# Antibody mutations at the surface of a tetratricopeptide repeat protein

The target was a tetratricopeptide repeat protein from Bacteroidales: MKERIRNLLSTERADEAIAELDAFRNAGGSMDDELFYLLGNAWRKKGNWQMAMNNYLEAVHLNPGSPAQQALDIANEILDFYNKDMYNQ

The starting binder was an antibody Fv: VH: QVELVQSGAEVKKPGESLKISCKGSGYNINSYFFGWVRQAPGKGLEWMGIISLGNDTTRYSPSFQGQVTISADKSISTAYLQWSSLKASDTAMYYCATFNILLFALEYWGQGTLVTVSS VL: DIALTQPASVSGSPGQSITISCTGTSSDVGKRFIVSWYQQHPGKAPKLMITDNVLRPSGVSNRFSGSKSGNTASLTISGLQAEDEADYYCSSVDLKRSFLVFGGGTKLTVL

In silico complex, binder last:
């Protein structure tokens, strides 16, 4: 499943990646840190920063060594650098 | 469809000033960050710094802080790289590139501006 | 400090697969860097080949793939072709200092 999600993201099919991950979770699948990271990447590719960062936080919660921590840090720096209102509510 | 067009090659003497430009066009160009990259002859890529067209905020690589000025004119979607006093060691190819915040990467690149500084 | 170390050169024959490494040498144990890869032909601007360690942008051949294990990212080129002869750079975001950093570059030669 993870390799298929990566392939969907690399072919600009983020909507399909989100749908597959949602279906997996709805079927009772257990989301690990890597699946949360991939879901965060999918939402980032769609420009939904709130959903992206929420999923990155879940990934980091499960694994402090996740690359989602760097993705969170980059997103925070970029949003502060470019447009804080996109992120701070 | 994004295009970055840089100003032409420059031949200068040490101590002279120079300002080169990078004009962007295409979809959503004004929502990109513009970065500058140096490549000395026969050498690798060196990151210089970045500017947001949205609020003119800049971030410099430590090696280039105080050595160059990065600026922009949002009304014409143009970023600039400027030296107040060129050195021979500034001889290099200079690229502009856009940082795409959805990719965390430099997506579009200009054709480069060759700057030659010689006595 | 983030530093990205690449081999200076790699070579391969047409049709083979080759791999270019990019290793973070920063003192931060467990560094979680996100790598992009760029291809540069002589006299040309770099072209983005890989994002997010593994993702190909639209228009990049599926012969190019990225991976990451521990502190090392890799670019793999399968079915090597003469047109793949170029310099390859890895890059990562460096929030605390310069915003972005490049590796030293790898010259790929195709026999």
């Amino acid at each position: 499943m993870k390799e298929r999600i990566r392939n969907l993201l690399s072919t600009e099919r983020a909507d399909e990646a989100i749908a597959e991950l949602d279906a997996f979770r709805n079927a009772g699948g257990s989301m690990d840190d890597e699946l949360f990271y991939l879901l965060g990447n999918a939402w980032r590719k769609k420009g939904n920063w709130q959903m992206a960062m929420n999923n990155y936080l879940e990934a980091v919660h499960l694994n402090p060594g996740s690359p989602a921590q760097q993705a969170l840090d980059i997103a925070n720096e970029i949003l502060d650098f470019y447009n804080k209102d996109m992120y701070n509510q | 469809q994004v295009e970055l067009v840089q100003s032409g090659a420059e031949v200068k003497k040490p101590g002279e000033s120079l300002k080169i430009s990078c004009k962007g066009s295409g979809y959503n160009i004004n929502s990109y960050f513009f970065g500058w990259v140096r490549q000395a002859p026969g050498k690798g890529l060196e990151w210089m710094g970045i500017i947001s067209l949205g609020n003119d905020t800049t971030r410099y690589s430590p090696s280039f802080q105080g050595q160059v000025t990065i600026s922009a004119d949002k009304s014409i979607s143009t970023a600039y790289l400027q030296w107040s006093s060129l050195k021979a060691s500034d001889t290099a190819m200079y690229y502009c590139a856009t940082f795409n915040i959805l990719l965390f990467a430099l997506e579009y690149w200009g054709q480069g501006t060759l700057v030659t500084v010689s006595s | 400090d983030i530093a990205l170390t690449q081999p200076a050169s790699v070579s391969g024959s047409p049709g083979q697969s080759i791999t270019i490494s990019c290793t973070g040498t920063s003192s931060d144990v467990g560094k979680r860097f996100i790598v992009s890869w760029y291809q540069q032909h002589p006299g040309k601007a770099p072209k983005l080949m890989i994002t997010d360690n593994v993702l190909r942008p639209s228009g990049v051949s599926n012969r190019f793939s990225g991976s990451k294990s521990g502190n090392t990212a890799s670019l793999t080129i399968s079915g090597l072709q003469a047109e793949d002869e170029a310099d390859y750079y890895c890059s990562s975001v460096d929030l605390k200092r310069s915003f972005l950093v490049f590796g030293g570059g790898t010259k790929l030669t195709v026999l």

Binder residues are labelled HC (heavy chain) or LC (light chain), with sequential numbering along each chain shown. All structures and binding effects were predicted by computation, and none was measured in an experiment.

The site was mostly helical. Target Trp49, Ala71, Ile74 and Ile78 formed a hydrophobic patch under CDR-H3, with target Phe81 and Tyr82 facing CDR-H1 and CDR-H2. Salt bridges joined HC Arg59 to target Glu77, and LC Asp52 to target Arg44 and Lys45. Each mutant was made from the running best and compared with it, beginning with the starting design.

## The hydrophobic patch and CDR-L1

The first mutant was HC Phe99Asn/LC Arg32Trp. The phenylalanine had rested against target Ile78, and the arginine had hydrogen-bonded to the backbone of target Pro64. Predicted affinity decreased sharply. The complex could not be modelled reliably, so the new contacts were unknown. Either a polar amide beside the hydrophobic patch or a bulky indole in place of a flexible hydrogen-bond donor could have been responsible.

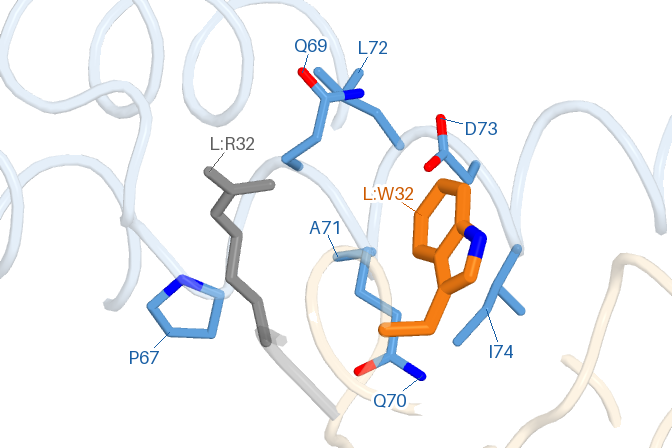
LC Arg32Trp is laid onto the earlier design's pose near target Pro67, Gln69 and Gln70, with the old side chain gray, the new one orange and target residues blue. In every panel, a dashed line is a polar contact in that particular model; some don't hold up in repeat predictions, and the text doesn't count them.

HC Phe104Val replaced a ring that had touched target Arg44, Trp49, Ala71, Ile74 and Ile78. The predicted effect was strongly negative, and no dependable binding orientation emerged. Valine is also hydrophobic, which suggested that this position needed the reach and flat surface of the ring to span the patch.

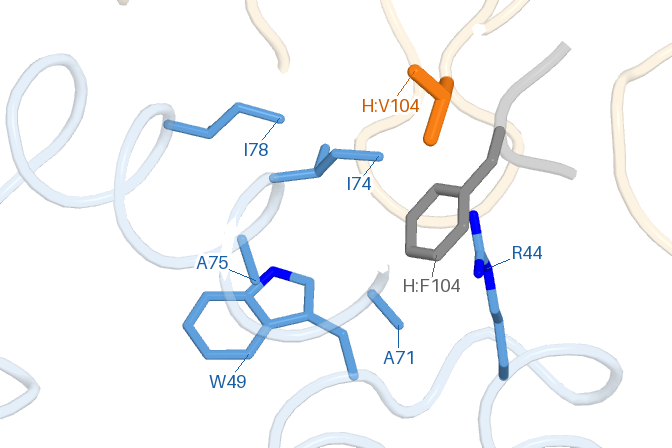
HC Phe104Val is shown among target Arg44, Trp49, Ala71, Ile74 and Ile78.

In HC Asn55Val/LC Ile34Ser, the asparagine had only grazed target Phe81 and Tyr82, whereas the isoleucine had lain against target Gln70 and Ala71. Computed binding went down steeply, and the binder's placement became uncertain. The small serine may have left a gap against the helix, although losing the heavy-chain amide could also have mattered.

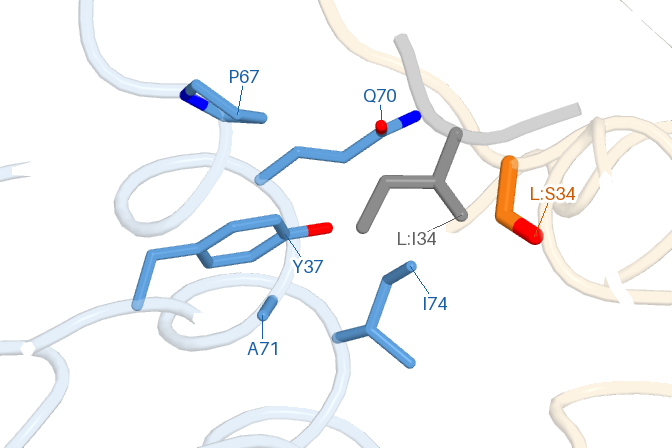
LC Ile34Ser is shown beside target Tyr37, Gln70 and Ala71.

## The helix from target Ile74 to Tyr82

HC Ser31Asp/Phe33Tyr altered a serine with no lasting target contact and a phenylalanine that had leaned on target Phe81 and Tyr82. Predicted affinity was essentially unchanged. The aspartate also stayed clear of the target, and the tyrosine only brushed target Ile78 and Tyr82. Looser packing was apparently tolerated, unless the two mutations offset each other.

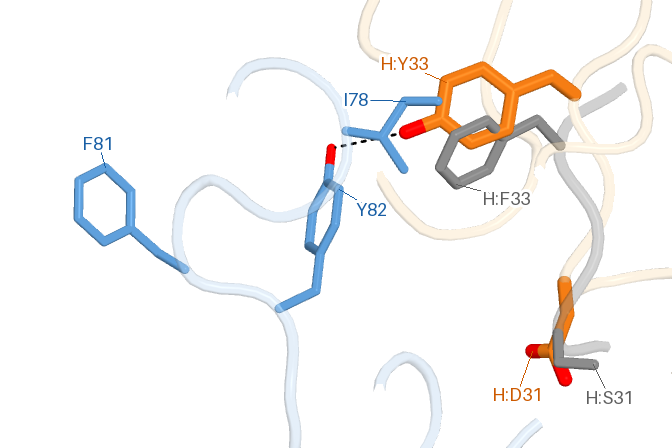
HC Ser31Asp/Phe33Tyr is shown with target Ile78, Phe81 and Tyr82.

LC Leu95Thr shortened a CDR-L3 side chain that had contacted target Ile74 and Glu77. The predicted effect was neutral. Threonine kept both neighbours and added target Asp73, while LC Phe99 reached target Glu77 and HC Leu103 lost its packing against target Lys45. With both a methyl and a hydroxyl group, threonine seemed to suit this partly acidic surface about as well as leucine.

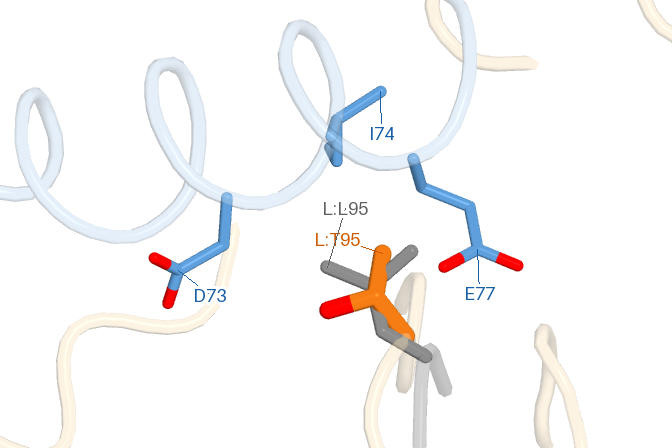
LC Leu95Thr is shown beside target Asp73, Ile74 and Glu77.

HC Ser52Leu enlarged a CDR-H2 residue that had made slight contact with target Tyr82. The mutation was predicted to destabilize the complex. No trustworthy arrangement was obtained, so the cause was unclear; the larger side chain may have been hard to accommodate in this version of the binder.

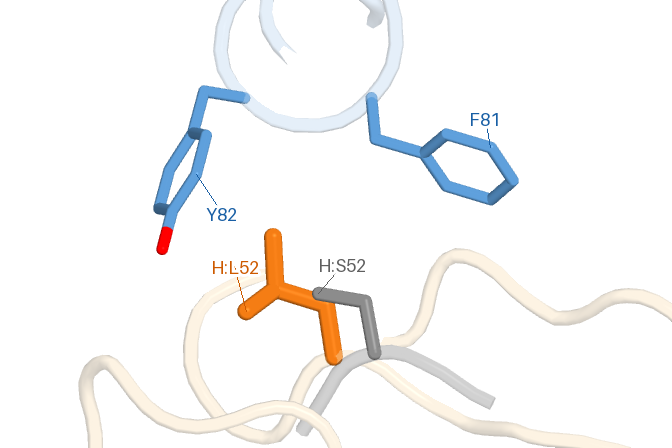
HC Ser52Leu is shown near target Phe81 and Tyr82.

HC Phe33Ile/Leu102Gln changed the ring lying on target Phe81 and Tyr82, along with a CDR-H3 leucine that had touched target Gly47 and Trp49 and hydrogen-bonded through its backbone to target Arg44. Computed binding stayed about level. Isoleucine retained both aromatic partners, and HC Ile101 gained contact with target Tyr82. Glutamine lay against target Arg44 and kept the hydrogen bond, probably because a backbone bond depends little on the side chain.

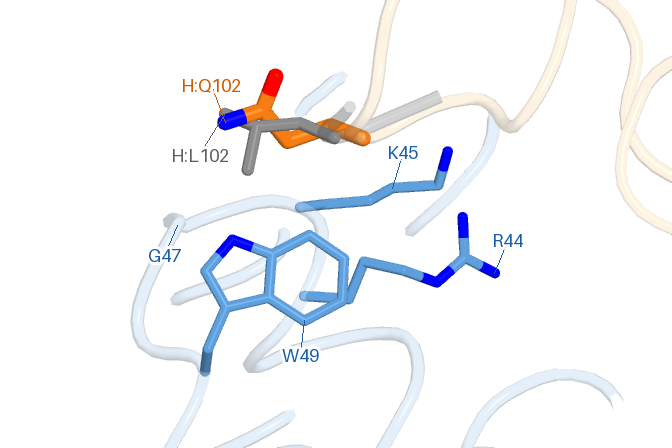
HC Leu102Gln is shown with target Arg44, Lys45, Gly47 and Trp49.

HC Ser52Asp/Asn55Glu put acids at two CDR-H2 positions, where the serine had skimmed target Tyr82 and the asparagine both Phe81 and Tyr82. A large decrease in predicted affinity followed, with no well-defined complex. Carboxylates are costly to remove from water, and these aromatic neighbours offered no positive charge in return. The two acids may also have repelled each other.

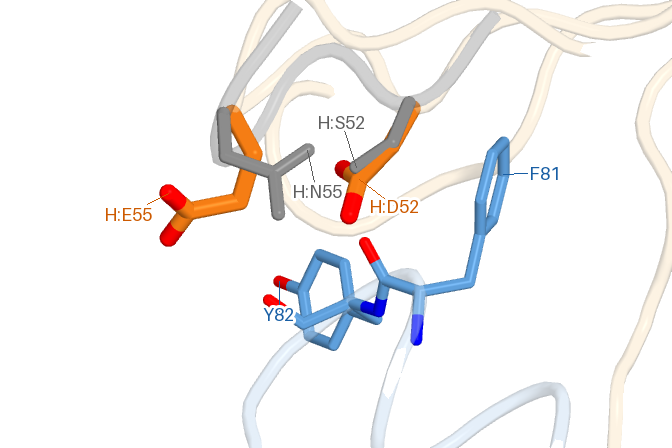
HC Ser52Asp/Asn55Glu is laid onto the earlier design's pose beside target Phe81 and Tyr82.

## The light chain around target Gln70

LC Arg32Asn/Phe33Met replaced the arginine bonded to the backbone of target Pro64 and a phenylalanine at the fringe of target Gln70. The predicted effect was negligible. Asparagine made only faint contacts from target Pro64 to Pro67 and with Gln69 and Gln70, while methionine remained at the edge of target Gln70. The arginine's hydrogen bond therefore appeared dispensable.

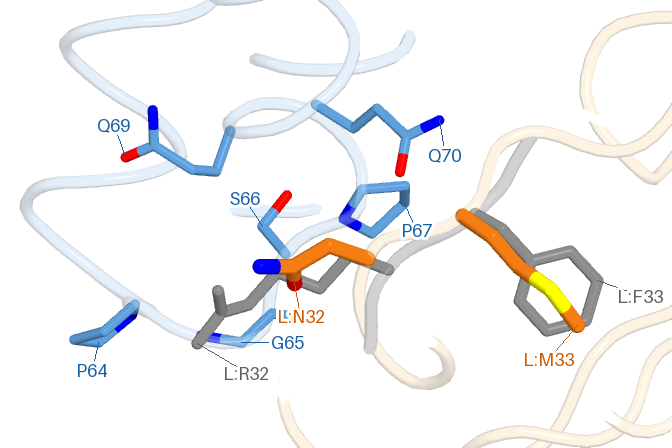
LC Arg32Asn/Phe33Met is shown along target Pro64 to Pro67, Gln69 and Gln70.

LC Phe33Ile/Leu95Thr changed that same phenylalanine near target Gln70, together with the leucine on target Ile74 and Glu77. Predicted affinity increased greatly, and this mutant became the running best. Isoleucine still only grazed target Gln70, threonine sat against target Asp73 and Ile74, and HC Leu103 loosened from target Lys45. Because LC Leu95Thr had been neutral alone, the gain pointed to LC Phe33Ile, by itself or in cooperation with the threonine. The contacts did not explain it, though the branched side chain might have influenced the shape of CDR-L1.

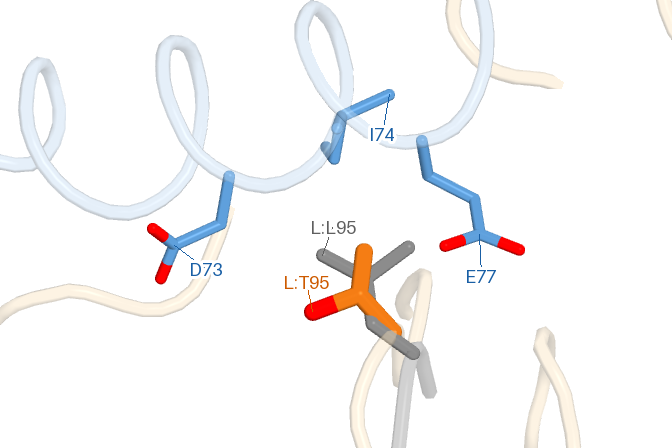
LC Leu95Thr is shown against target Asp73, Ile74 and Glu77.

## The heavy-chain loops over target Trp49, Phe81 and Tyr82

In HC Phe33Glu/Leu103Tyr, the phenylalanine had covered target Phe81 and Tyr82, and the leucine had lightly touched target Arg44 and Lys45. The pair was predicted to destabilize the complex severely. Glutamate kept only target Tyr82, while tyrosine lay against target Lys45. HC Ile50 reached target Phe81, and HC Leu102 shifted its packing from target Trp49 to Arg44. A charge against the aromatic rings was a plausible cause, but its effect could not be separated from that of the tyrosine.

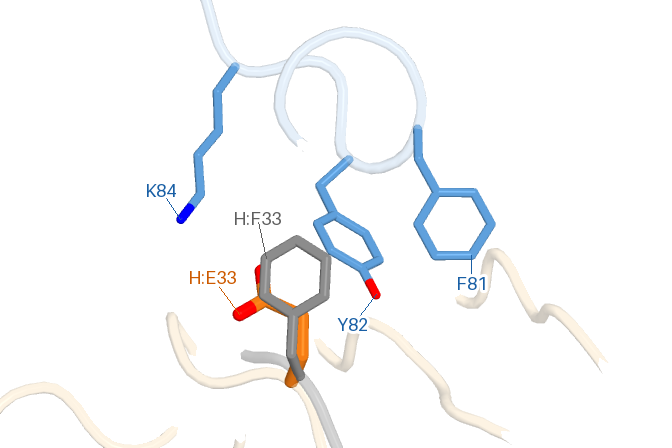
HC Phe33Glu is shown with target Phe81, Tyr82 and Lys84.

HC Ile101Trp/Leu102Glu altered neighbours in CDR-H3. The isoleucine had contacted target Trp49 and Ile78; the leucine had touched target Trp49 and made backbone hydrogen bonds to target Arg44 and Lys45. Computed binding went down by a wide margin. Tryptophan kept the isoleucine's partners and added target Tyr82, but glutamate retained only the bond to target Arg44, and LC Leu55 left target Leu9. The added aromatic surface may have crowded the loop, or failed to make up for a charge beside the hydrophobic patch.

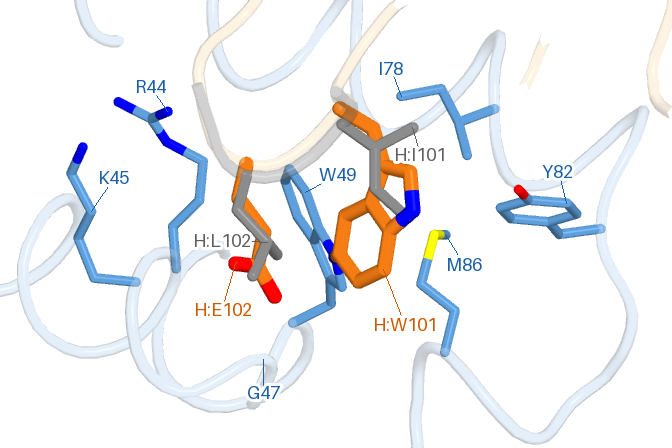
HC Ile101Trp/Leu102Glu is shown among target Arg44, Lys45, Trp49, Ile78 and Tyr82.

HC Ile29Leu/Ser31Asp involved two CDR-H1 residues without persistent target contacts. The predicted effect was positive, and both mutations joined the running best. Neither new residue steadily touched the target, although HC Ile50 now met target Phe81. An indirect adjustment of the loops seemed possible, and neither mutation could be credited alone.

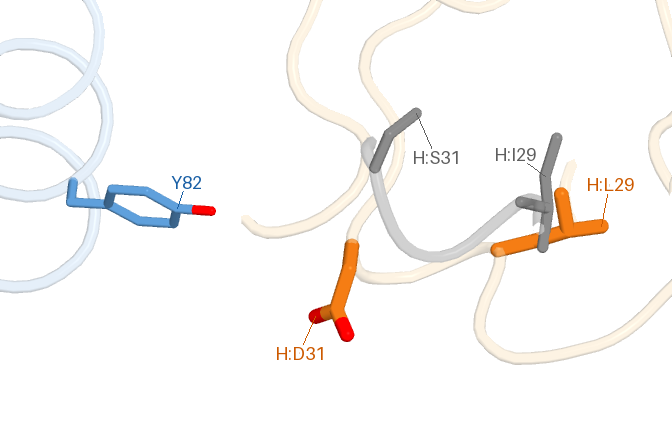
HC Ile29Leu/Ser31Asp is shown with target Tyr82.

HC Phe33Met/LC Ser92Thr replaced a ring then resting on target Phe81 and a CDR-L3 serine hydrogen-bonded to target Gln70. Predicted affinity hardly moved. Methionine settled against target Tyr82, threonine preserved the hydrogen bond, and LC Thr95 gained contact with target Glu77. Each mutation conserved its position's broad chemistry, which probably explained the tolerance.

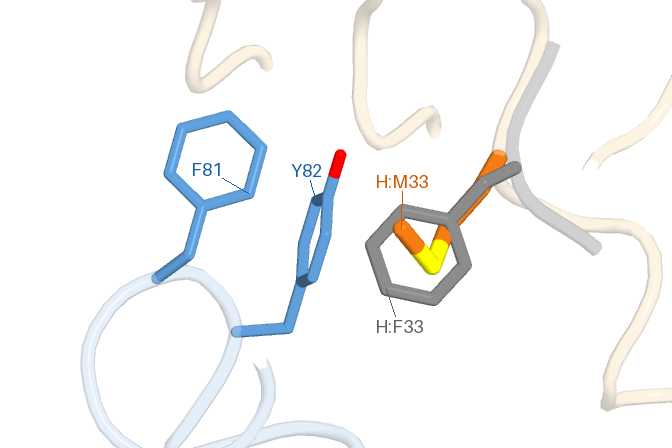
HC Phe33Met is shown beside target Phe81 and Tyr82.

HC Ser52Leu was then made in the current running best, where the serine had just reached target Phe81. This time it was predicted to stabilize the complex, and it was carried forward. Leucine nestled against target Phe81 and Tyr82, and HC Asp31 gained a backbone hydrogen bond to target Tyr82. Covering the rings with a nonpolar side chain probably helped. Since the same mutation had been unfavorable in the starting design, its benefit apparently depended on one or more of the mutations adopted in between.

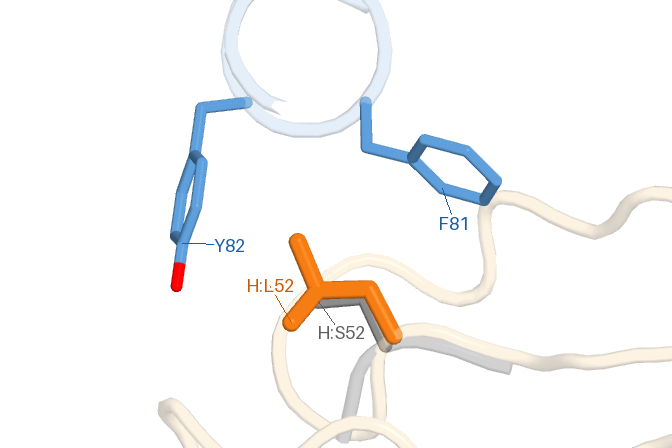
HC Ser52Leu is shown with target Phe81 and Tyr82.

## Around target Glu77, Ile78 and Gln70

In HC Arg59Ile/LC Thr51Gly, the arginine had formed a salt bridge with target Glu77 and leaned on target Phe81, while the framework threonine had brushed target Lys45. Predicted affinity decreased substantially. Isoleucine touched both of the arginine's partners but could not pair charges, and glycine had no lasting contact. HC Leu102 and HC Phe104 lost target Trp49, and HC Ile50 lost target Phe81, although CDR-H3 added contacts with target Arg44 and HC Phe33 reached target Ile78. The missing salt bridge was a likely contributor, but glycine could also have loosened the framework.

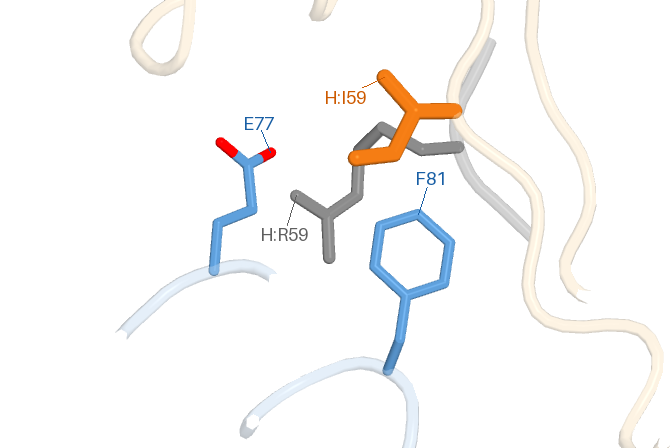
HC Arg59Ile is shown beside target Glu77 and Phe81.

HC Phe99Ser/LC Ile33Asn placed polar residues where hydrophobic ones had only skimmed target Ile78 and Gln70, respectively. The predicted effect was very negative, and the binder could not be placed with confidence. With so little direct contact at stake, one or both of the old side chains may have served mainly to support the binding loops.

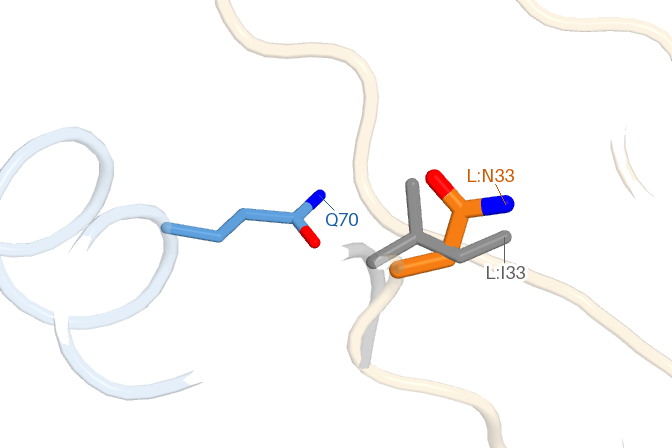
LC Ile33Asn is shown near target Gln70.

LC Ser92Leu enlarged a serine that by then made only marginal contact with target Gln70. Computed binding was about the same, and the running best was retained. Leucine made no steady contact with the target, suggesting that this position contributed little directly.

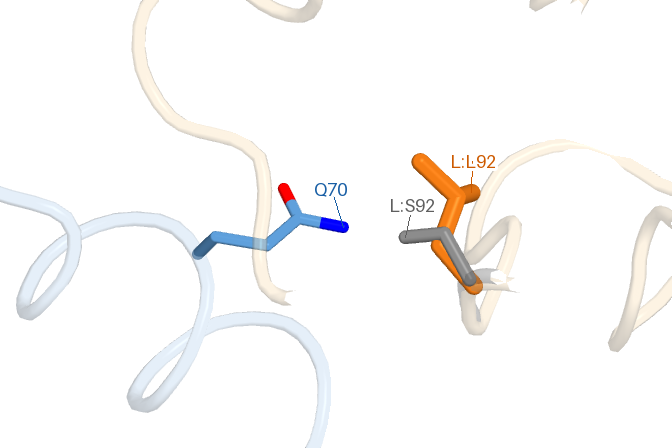
LC Ser92Leu is shown with target Gln70.

## The whole interface

The best design overall carried HC Ile29Leu/Ser31Asp/Ser52Leu and LC Phe33Ile/Leu95Thr. Its predicted affinity was far above that of the starting design, and its interface was modelled with confidence.

Its sequence was: VH: QVELVQSGAEVKKPGESLKISCKGSGYNLNDYFFGWVRQAPGKGLEWMGIILLGNDTTRYSPSFQGQVTISADKSISTAYLQWSSLKASDTAMYYCATFNILLFALEYWGQGTLVTVSS VL: DIALTQPASVSGSPGQSITISCTGTSSDVGKRIIVSWYQQHPGKAPKLMITDNVLRPSGVSNRFSGSKSGNTASLTISGLQAEDEADYYCSSVDTKRSFLVFGGGTKLTVL

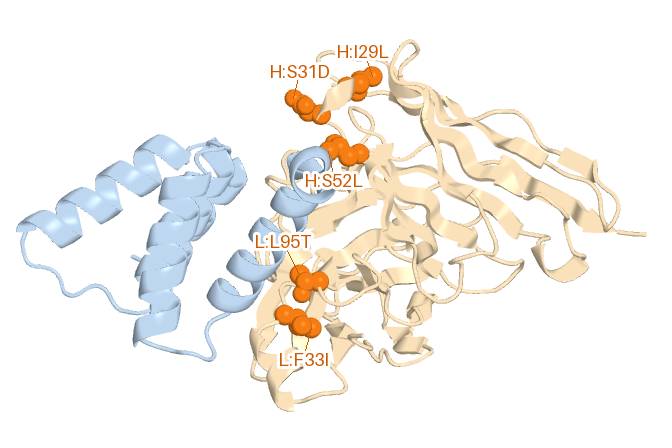
The whole final complex is shown with the target pale blue, the binder pale orange and the side chains that differ from the start as orange spheres.

The predictions favored a hydrophobic centre, with a large aromatic ring at HC 104 spanning target Trp49, Ala71, Ile74 and Ile78, flanked by aliphatic residues at HC 101 and LC 34. Over target Phe81 and Tyr82, they favored an uncharged, largely nonpolar residue at HC 33 and, once the other adopted mutations were present, leucine at HC 52. Around this centre, the best design kept HC Arg59 paired with target Glu77, LC Asp52 paired with target Arg44 and Lys45, and backbone hydrogen bonds from HC Leu102 to target Arg44 and from LC Val93 to target Gln70.

Positions with little direct contact also appeared to matter: the predictions favored isoleucine at LC 33 alongside threonine at LC 95, leucine at HC 29 together with aspartate at HC 31, and keeping phenylalanine at HC 99. They argued against shrinking HC Phe104. With less certainty, because the mutations came in pairs, they also argued against acids at HC 33, 52, 55 or 102, small polar residues at HC 99, LC 33 or LC 34, and removing the positive charge opposite target Glu77.